Student: The target is orotidine 5'-phosphate decarboxylase from Geobacter metallireducens: MTRDQAREKVIFALDTGEFAHVQYWAETLSDKVGMYKIGKQLFTACGPAAVRMIQKFGGEVFLDLKFHDIPNTVAMASVEAARMGVKLFNLHALGGYEMMAKTVEALDKEFKGGDRAKVLAVTILTSSTEETLKDLGIEHTVPDMVVRLATLARKAGIDGVVASPREIPLIREACGSDFLIVTPGVRPSFAALNDQKRVMTPAEAVKAGSDYLVIGRPIGDAPDPAAAAELILGEIVAG

The starting design is a 75-residue minibinder: SSSSSLSSKERAELRRDLAELEFFLSQFERYQARMEAAEDSGEDMSERSRRMMESLARVMAKLRAKMERIREQLA

Predicted complex (target, then binder):
């Protein structure tokens, strides 16, 4: 793939509450990443102005608020997210089929022509264990629930899921090639931890079938963040 | 730079753009004031903070230039 194609797959995580930091990252990374993730902290602190600041630098936004409420509330919030011009936003698949289907219906009604924000489902949070599910009365394993929720999201018309690296093969098998996979938790080779466990690299995640990669500290904490981002693009291009 | 060449809709869009840039600039000025106050109180500025302040100064200059061009179009 080209460098520009690789760049479009990289989502930088904006882990800040400061508006001035948003402009700094948008300027510093403007030709190095394709998208910026705005989560609950930044959105609570700065609201839609953070989205507009990124857009002024030509950046795209993944609005990571994980909507989870009764169906009409999520559908209405989702239309507002799409009206901001974000590229991606997400909700919790645990909200159920009706919540997800009504969201898709509302988006399609509002944005006829099909050029709209893509909606992702979160399945099982990475912090969840088998004990977490058991405490909730769920007798399925974590992998089983990931597949069940991704499949339910696909049936409801959701555009994709957020999935950890180890979940990519399961989701591709269950949901096919046209379903978006957004993957956090990758580490480039230059940021490898000094332990025996190997975390999937950005290149490996793309090869496994991920469409977008969420990368935070390997870029943000690097001495030269723009250079770190460029190294990541080089790894993705090389394969 | 004749204002008679712009439609009412075009003028409204430029005024909205100008107001947004003024808002951005005001937020950046507040941040600068906080950082300057911290430095005046004896707090050392990290290398990251220094780079952020340099980036901010460049962006503020670009915003002011863009705001001036918008004001000329509205004149």
């Amino acid at each position: 793939m080209t460098r520009d194609q690789a760049r479009e797959k990289v989502i930088f995580a904006l882990d800040t509450g400061e508006f001035a930091h948003v402009q700094y990252w948008a300027e510093t990374l403007s030709d190095k990443v394709g998208m910026y993730k705005i989560g609950k902290q930044l959105f609570t602190a700065c609201g839609p102005a953070a989205v507009r600041m990124i857009q002024k630098f030509g950046g795209e936004v993944f609005l990571d608020l994980k909507f989870h409420d009764i169906p009409n509330t999520v559908a209405m919030a989702s239309v507002e997210a799409a009206r901001m011009g974000v590229k991606l936003f997400n909700l919790h698949a645990l909200g159920g089929y009706e919540m997800m289907a009504k969201t898709v219906e509302a988006l399609d009604k509002e944005f006829k022509g099909g050029d709209r924000a893509k909606v992702l489902a979160v399945t099982i949070l990475t912090s969840s264990t088998e004990e977490t599910l058991k405490d909730l009365g769920i007798e399925h394993t974590v992998p089983d629930m990931v597949v069940r929720l991704a499949t339910l999201a696909r049936k409801a018309g959701i555009d994709g899921v957020v999935a950890s690296p180890r979940e990519i093969p399961l989701i591709r098998e269950a949901c096919g090639s046209d379903f978006l996979i957004v993957t956090p938790g990758v580490r480039p080779s230059f940021a490898a931890l000094n332990d025996q466990k190997r975390v999937m690299t950005p290149a490996e995640a793309v090869k496994a079938g991920s469409d977008y990669l969420v990368i935070g500290r390997p870029i943000g904490d690097a001495p030269d963040p723009a250079a770190a981002a460029e190294l990541i693009l080089g790894e993705i291009v090389a394969g | 730079s004749s204002s008679s060449s712009l439609s009412s809709k075009e003028r409204a869009e430029l005024r909205r753009d100008l107001a947004e840039l003024e808002f951005f600039l005001s937020q950046f000025e507040r941040y600068q004031a906080r950082m300057e106050a911290a430095e005046d109180s004896g707090e050392d500025m990290s290398e990251r903070s220094r780079r952020m302040m340099e980036s901010l100064a460049r962006v503020m200059a670009k915003l002011r230039a863009k705001m001036e061009r918008i004001r000329e179009q509205l004149a």

How does it sit on the target?

Tutor: All the structures and binding changes here are computed predictions, unconfirmed by measurement. Two binder helices lie against a mostly helical patch. On the first, F24 and F28 pack around the target's F19 and M53, while E20 forms salt bridges with the target's R52 and K56, and R34 with the target's E18. On the second, R48, M52 and S55 surround the target's Y24, and R58 pairs with the target's E27. This design is our first lead.

Student: I need a binder at least as good as the current lead. Does E20->Q clear that bar?

Tutor: No, it is predicted to fall short. Glutamine still rests against the target's R52, but the salt bridges to target R52 and K56 disappear. Since the side chain is nearly the same size, the missing negative charge is the likely cause.

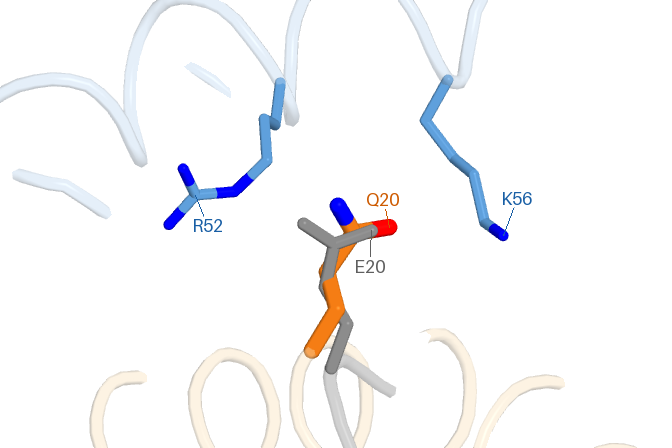
E20->Q beside target R52 and K56, with the old side chain gray, the new one orange and target residues blue. Throughout, dashed lines are the polar contacts of just the one model drawn; some don't hold up in repeat predictions, and the text doesn't count them.

Student: True or false: R51->K + M52->E + R58->F strengthens predicted binding.

Tutor: False; predicted binding gets weaker. K51 loses arginine's hydrogen bond to the backbone of target P223. E52 hydrogen-bonds to target H21 and still meets target Y24, but puts a charge where a greasy methionine lay. F58 gives up the salt bridge to target E27 and finds no lasting partner. Any of these could contribute.

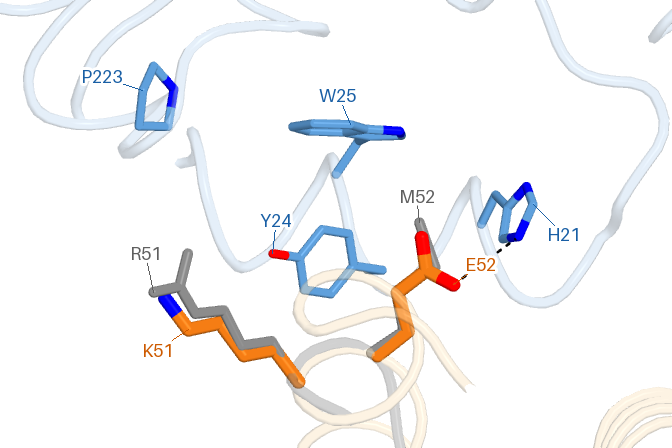
M52->E and R51->K with target H21, Y24, W25 and P223.

Student: Could F24->L + F28->M + V59->I boost predicted binding?

Tutor: No, it is predicted to reduce binding sharply, and the mutant has no reliable placement on the target. In the lead, both phenylalanines cover target F19 and M53, and V59 touches target Q23 and F57. Smaller, nonaromatic replacements for the rings may leave that patch poorly filled, though the isoleucine could also matter.

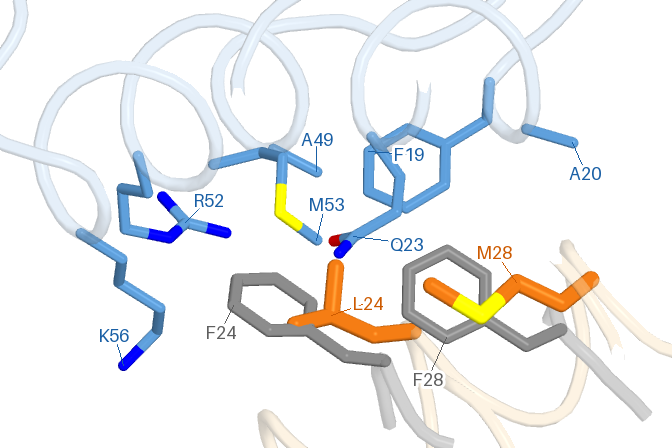
F24->L and F28->M among target F19, A20, Q23, A49, R52, M53 and K56.

Student: With Q27->R, does the binder become less sticky toward the target?

Tutor: No, it is predicted to be about equally sticky. Arginine lies against target F19 as glutamine does, and its charge gains no partner. Either long side chain seems able to provide this packing.

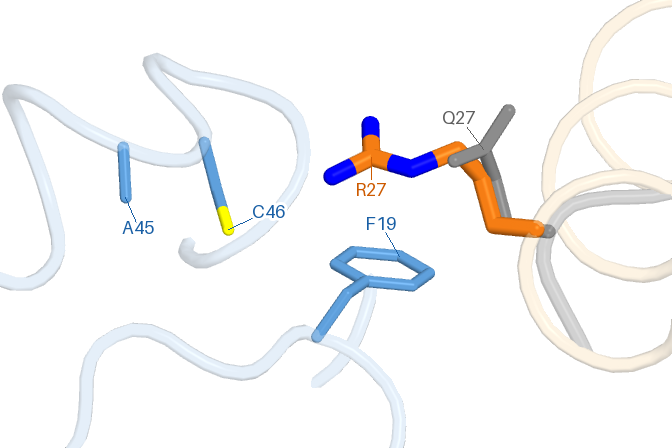
Q27->R near target F19, A45 and C46.

Student: I only have budget for mutants expected to improve binding. Does E20->Y + R48->Y + M52->Y + L56->Y qualify?

Tutor: It doesn't; predicted binding drops steeply, with no dependable bound arrangement. The mutations remove E20's charge and the R48 side chain, which in the lead packs on target Y24 and W25 and hydrogen-bonds to the backbone of target G220 and A222. They also add bulk at binder positions 52 and 56. No single tyrosine can be blamed.

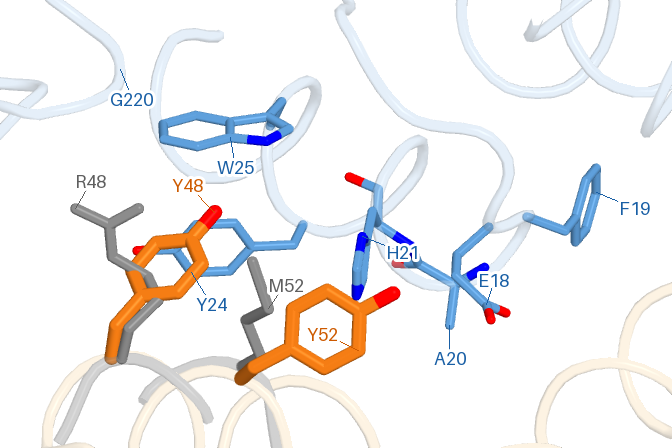
R48->Y and M52->Y, laid onto the lead's pose, with target E18, F19, A20, H21, Y24, W25 and G220.

Student: Would F28->N + R34->A + S55->Q be preferred over the current lead?

Tutor: No, the lead is predicted to bind far better, and this mutant's position is uncertain. Polar asparagine replaces a ring in the hydrophobic patch, and alanine cannot keep R34's salt bridge to target E18. Glutamine may also be too long where S55 sits against target Y24 and hydrogen-bonds to target E27.

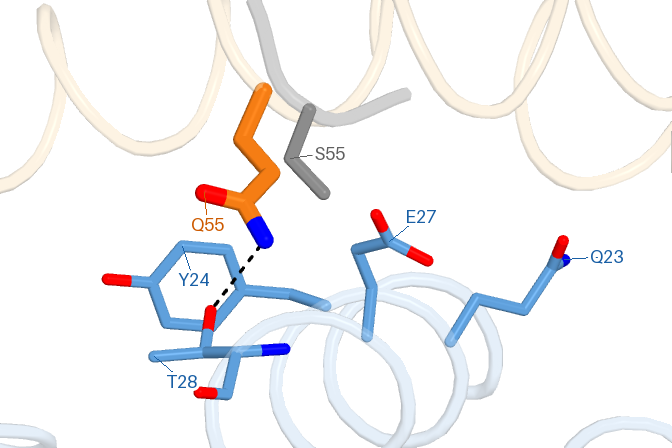
S55->Q beside target Q23, Y24, E27 and T28.

Student: Does E20->D at least match the current lead?

Tutor: Yes, and it is predicted to surpass it. Aspartate keeps the salt bridge to target R52 and packs against target K56, which now pairs with the binder's D17. A shorter acid may let these charges arrange themselves more favorably. This mutant becomes the current lead.

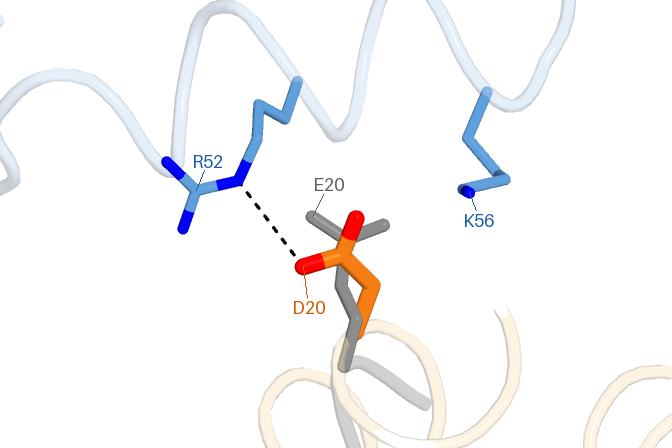
E20->D with target R52 and K56.

Student: True or false: D20->S + R48->L + R51->Y strengthens computed binding.

Tutor: False; computed binding is much weaker, and the binder adopts a different pose. S20 now lies by target T2 and R3, L48 by target F190 and P223, and Y51 by target F190 and L193. Losing D20's salt bridge and R48's backbone hydrogen bonds plausibly frees both helices from their original site.

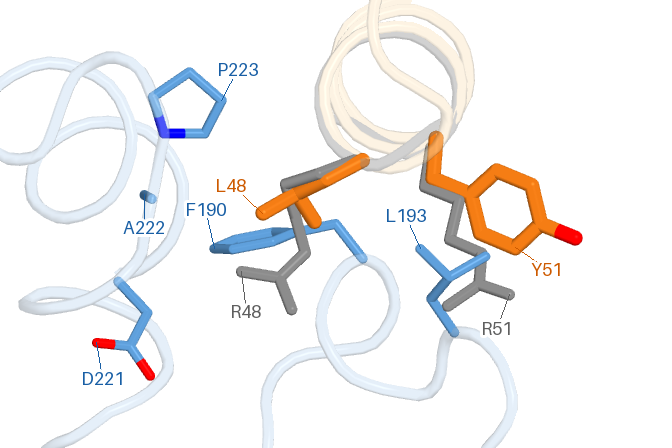
R48->L and R51->Y near target F190, L193, D221, A222 and P223, with the earlier binder laid onto the mutant's pose.

Student: Could E13->R + L56->V + V59->A + A65->V boost predicted binding?

Tutor: Yes, it is expected to. Binder position 56 shifts its contact from target Q23 to A20, while A59 keeps target Q23 and lets go of F57. The binder's F23 gains target F19, although its Y31 loses target H21. Neither R13 nor V65 steadily touches the target. Smaller side chains at 56 and 59 may help the helices settle, but no mutation is tested alone. All four carry forward in the new lead.

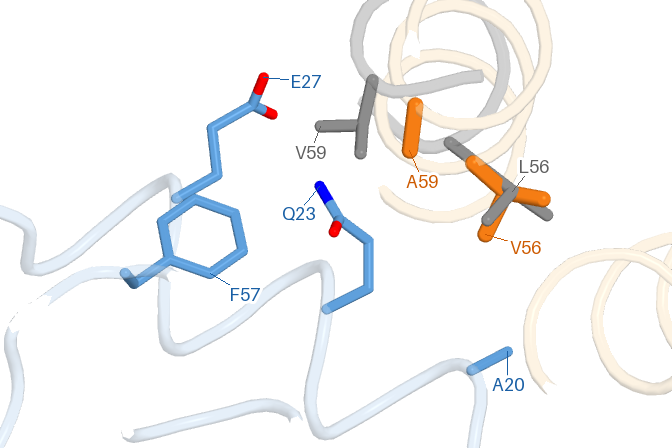
V59->A and L56->V beside target A20, Q23, E27 and F57.

Student: Does D20->Q + F28->L + R58->I + A59->D make the binder less sticky?

Tutor: Yes, much less sticky in the prediction. Q20 trades the salt bridge with target R52 for a hydrogen bond, and I58 loses the pairing with target E27. L28 reaches target F19 and A20 but no longer Q23 or M53. D59 does form a salt bridge with target K56, yet that apparently cannot offset the losses.

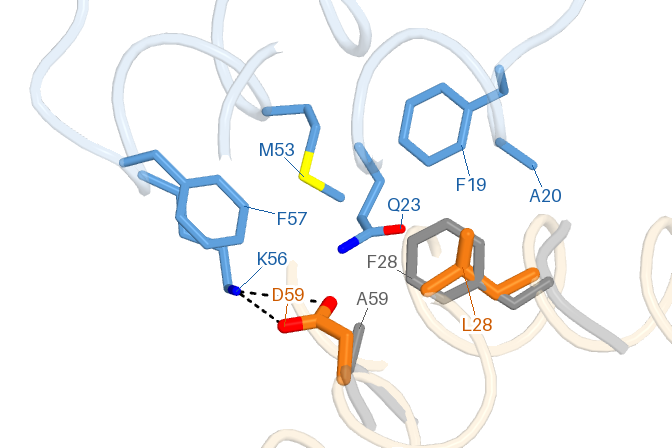
F28->L and A59->D with target F19, A20, Q23, M53, K56 and F57.

Student: Does F28->L + M45->L + M52->Q earn a place in my budget for improvements?

Tutor: It doesn't; predicted binding goes down. L28 again misses target M53. Q52 keeps target Y24 but loses H21 and W25, which methionine touches in the lead. Binder position 45, in the loop, has no steady target contact either way. Thinner packing at 28 and 52 is a reasonable explanation.

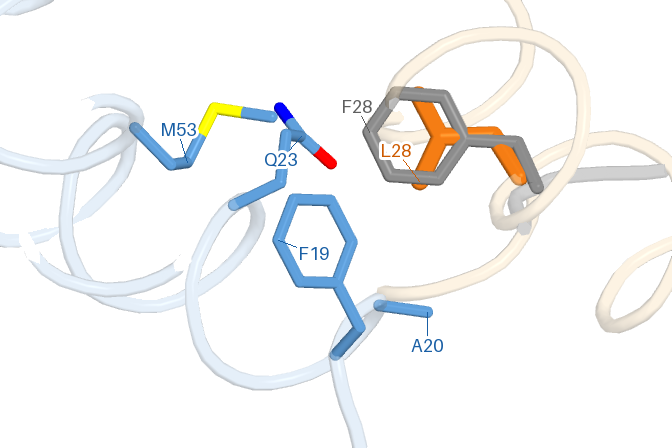
F28->L against target F19, A20, Q23 and M53.

Student: Would F28->L + M52->Q + A59->S + I70->L be preferred for engaging the target?

Tutor: No, the current lead is expected to bind far better. L28 now misses both target F19 and M53, and Q52 holds only target Y24. S59 adds a hydrogen bond to target Q23, and binder R51 regains one to the target's P223 backbone, while L70 stays off the interface. These polar gains seem a poor exchange for hydrophobic packing.

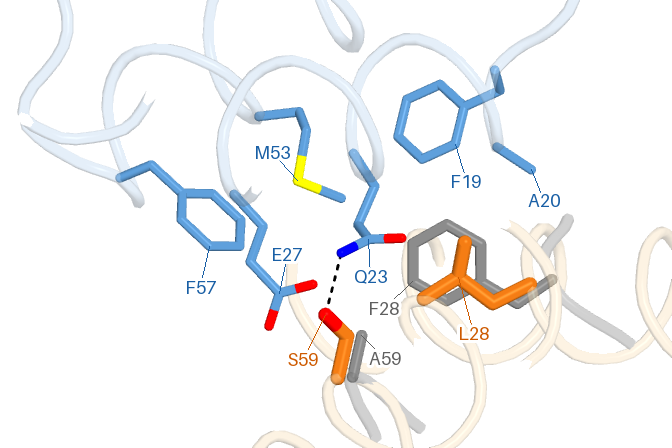
F28->L and A59->S among target F19, A20, Q23, E27, M53 and F57.

Student: If the current lead is my minimum, does M45->L + R51->A + M52->Y reach it?

Tutor: Yes, and the prediction puts it ahead. R51 only grazes the target, whereas A51 packs against target Y24. Y52 lies against target H21 and Y24, giving up W25, and L45 makes no steady contact. Aromatic packing with a small neighbor may suit this surface, though the credit belongs to the set. Evidently tyrosine at 52 can be accommodated, despite the earlier all-tyrosine mutant. This becomes the current lead.

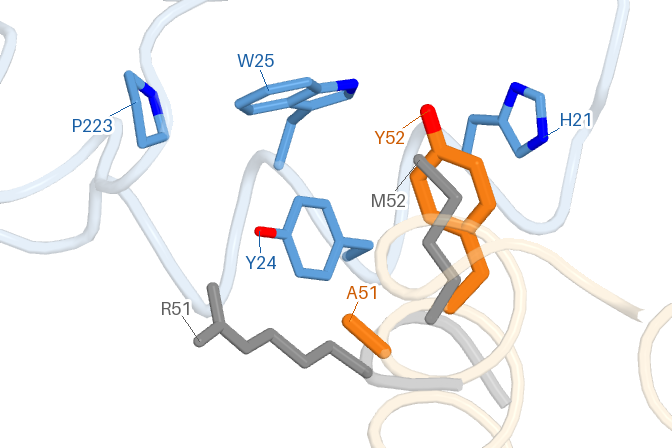
M52->Y and R51->A with target H21, Y24, W25 and P223.

Student: True or false: L63->F strengthens predicted binding.

Tutor: False; predicted binding is essentially unchanged. The ring reaches target M53, where leucine has no steady contact. Meanwhile, binder L21 loses target K56 and binder F23 loses target F19, so gains and losses may cancel. The lead keeps L63.

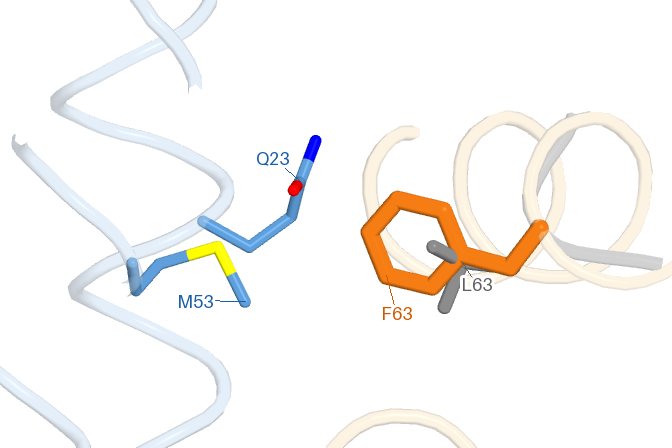
L63->F near target Q23 and M53.

Student: Could F24->Y boost modelled binding?

Tutor: No, it is predicted to reduce it. The binder's tyrosine keeps target F19, M53 and K56 but loses R52, and binder L21 slips off target K56. The only addition is a hydroxyl, which suggests this site lacks either room or a suitable partner for it.

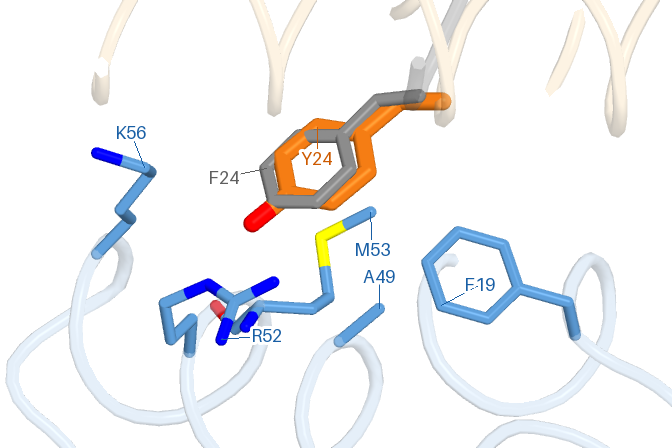
Binder F24->Y with target F19, A49, R52, M53 and K56.

Student: With D20->E + A51->I + R58->H, is the binder less sticky?

Tutor: Yes, it is modelled as less sticky. E20 still pairs with target R52, and I51 still touches target Y24. H58 loses the salt bridge to target E27, which binder K62 takes up. Binder Y52 gains a hydrogen bond to target W25, while binder R48 leaves target Y24. These mixed changes give no clear explanation, although the result fits the earlier preference for aspartate at 20.

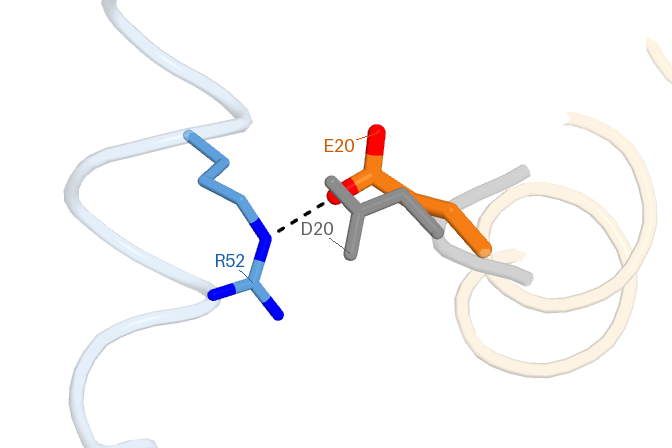
D20->E beside target R52.

Student: On a budget for improvements only, does D20->N + F24->Y + R58->V + A59->Q qualify?

Tutor: It doesn't; predicted binding falls a long way, and no trustworthy pose emerges. The mutant removes the charges that pair with target R52 and E27, repeats the unfavorable tyrosine at binder position 24, and enlarges the alanine facing target Q23. Their separate effects cannot be untangled.

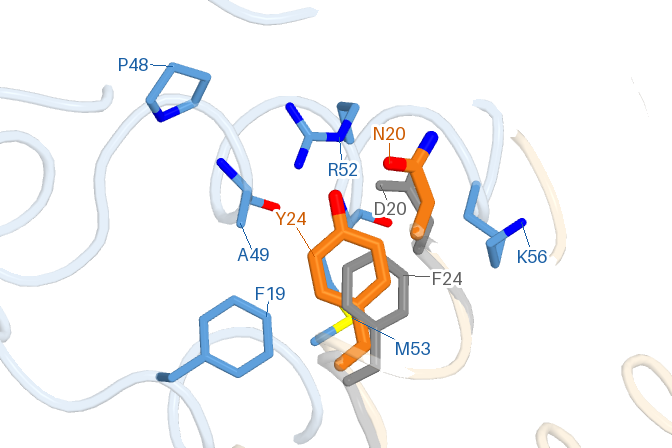
F24->Y and D20->N, laid onto the lead's pose, with target F19, P48, A49, R52, M53 and K56.

Student: Which design comes out best overall?

Tutor: The one carrying E13->R + E20->D + M45->L + R51->A + M52->Y + L56->V + V59->A + A65->V. It is predicted to bind far better than the start, with a confidently modelled interface.

Its sequence is: SSSSSLSSKERARLRRDLADLEFFLSQFERYQARMEAAEDSGEDLSERSRAYMESVARAMAKLRVKMERIREQLA

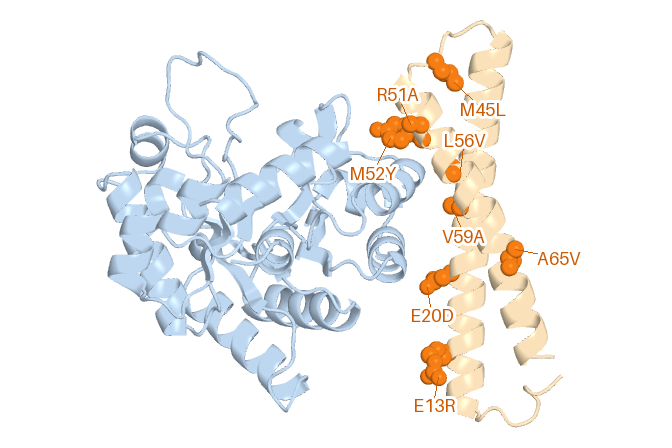
The whole final complex, with the target pale blue, the binder pale orange and side chains that differ from the start as orange spheres.

Student: So what does this target want from a binder?

Tutor: The predictions favor phenylalanines at binder positions 24 and 28, covering target F19 and M53, with F23, Q27 and Y31 packing alongside. Around that core they favor complementary charges: a short acid at 20 for target R52, R34 for target E18 and R58 for target E27. On the second helix, they favor R48 reaching the target's G220 and A222 backbone, Y52 against target H21 and Y24, and small side chains at 51, 55, 56 and 59.

The clearest things to avoid are neutralizing binder position 20 and adding a hydroxyl at 24, since each weakens predicted binding by itself. Every mutant replacing F28, R48 or R58 also fares worse, but those lessons, like the preferences on the second helix, rest on combined mutations. An extra hydrogen bond or salt bridge does not appear to rescue a design that gives up its core packing.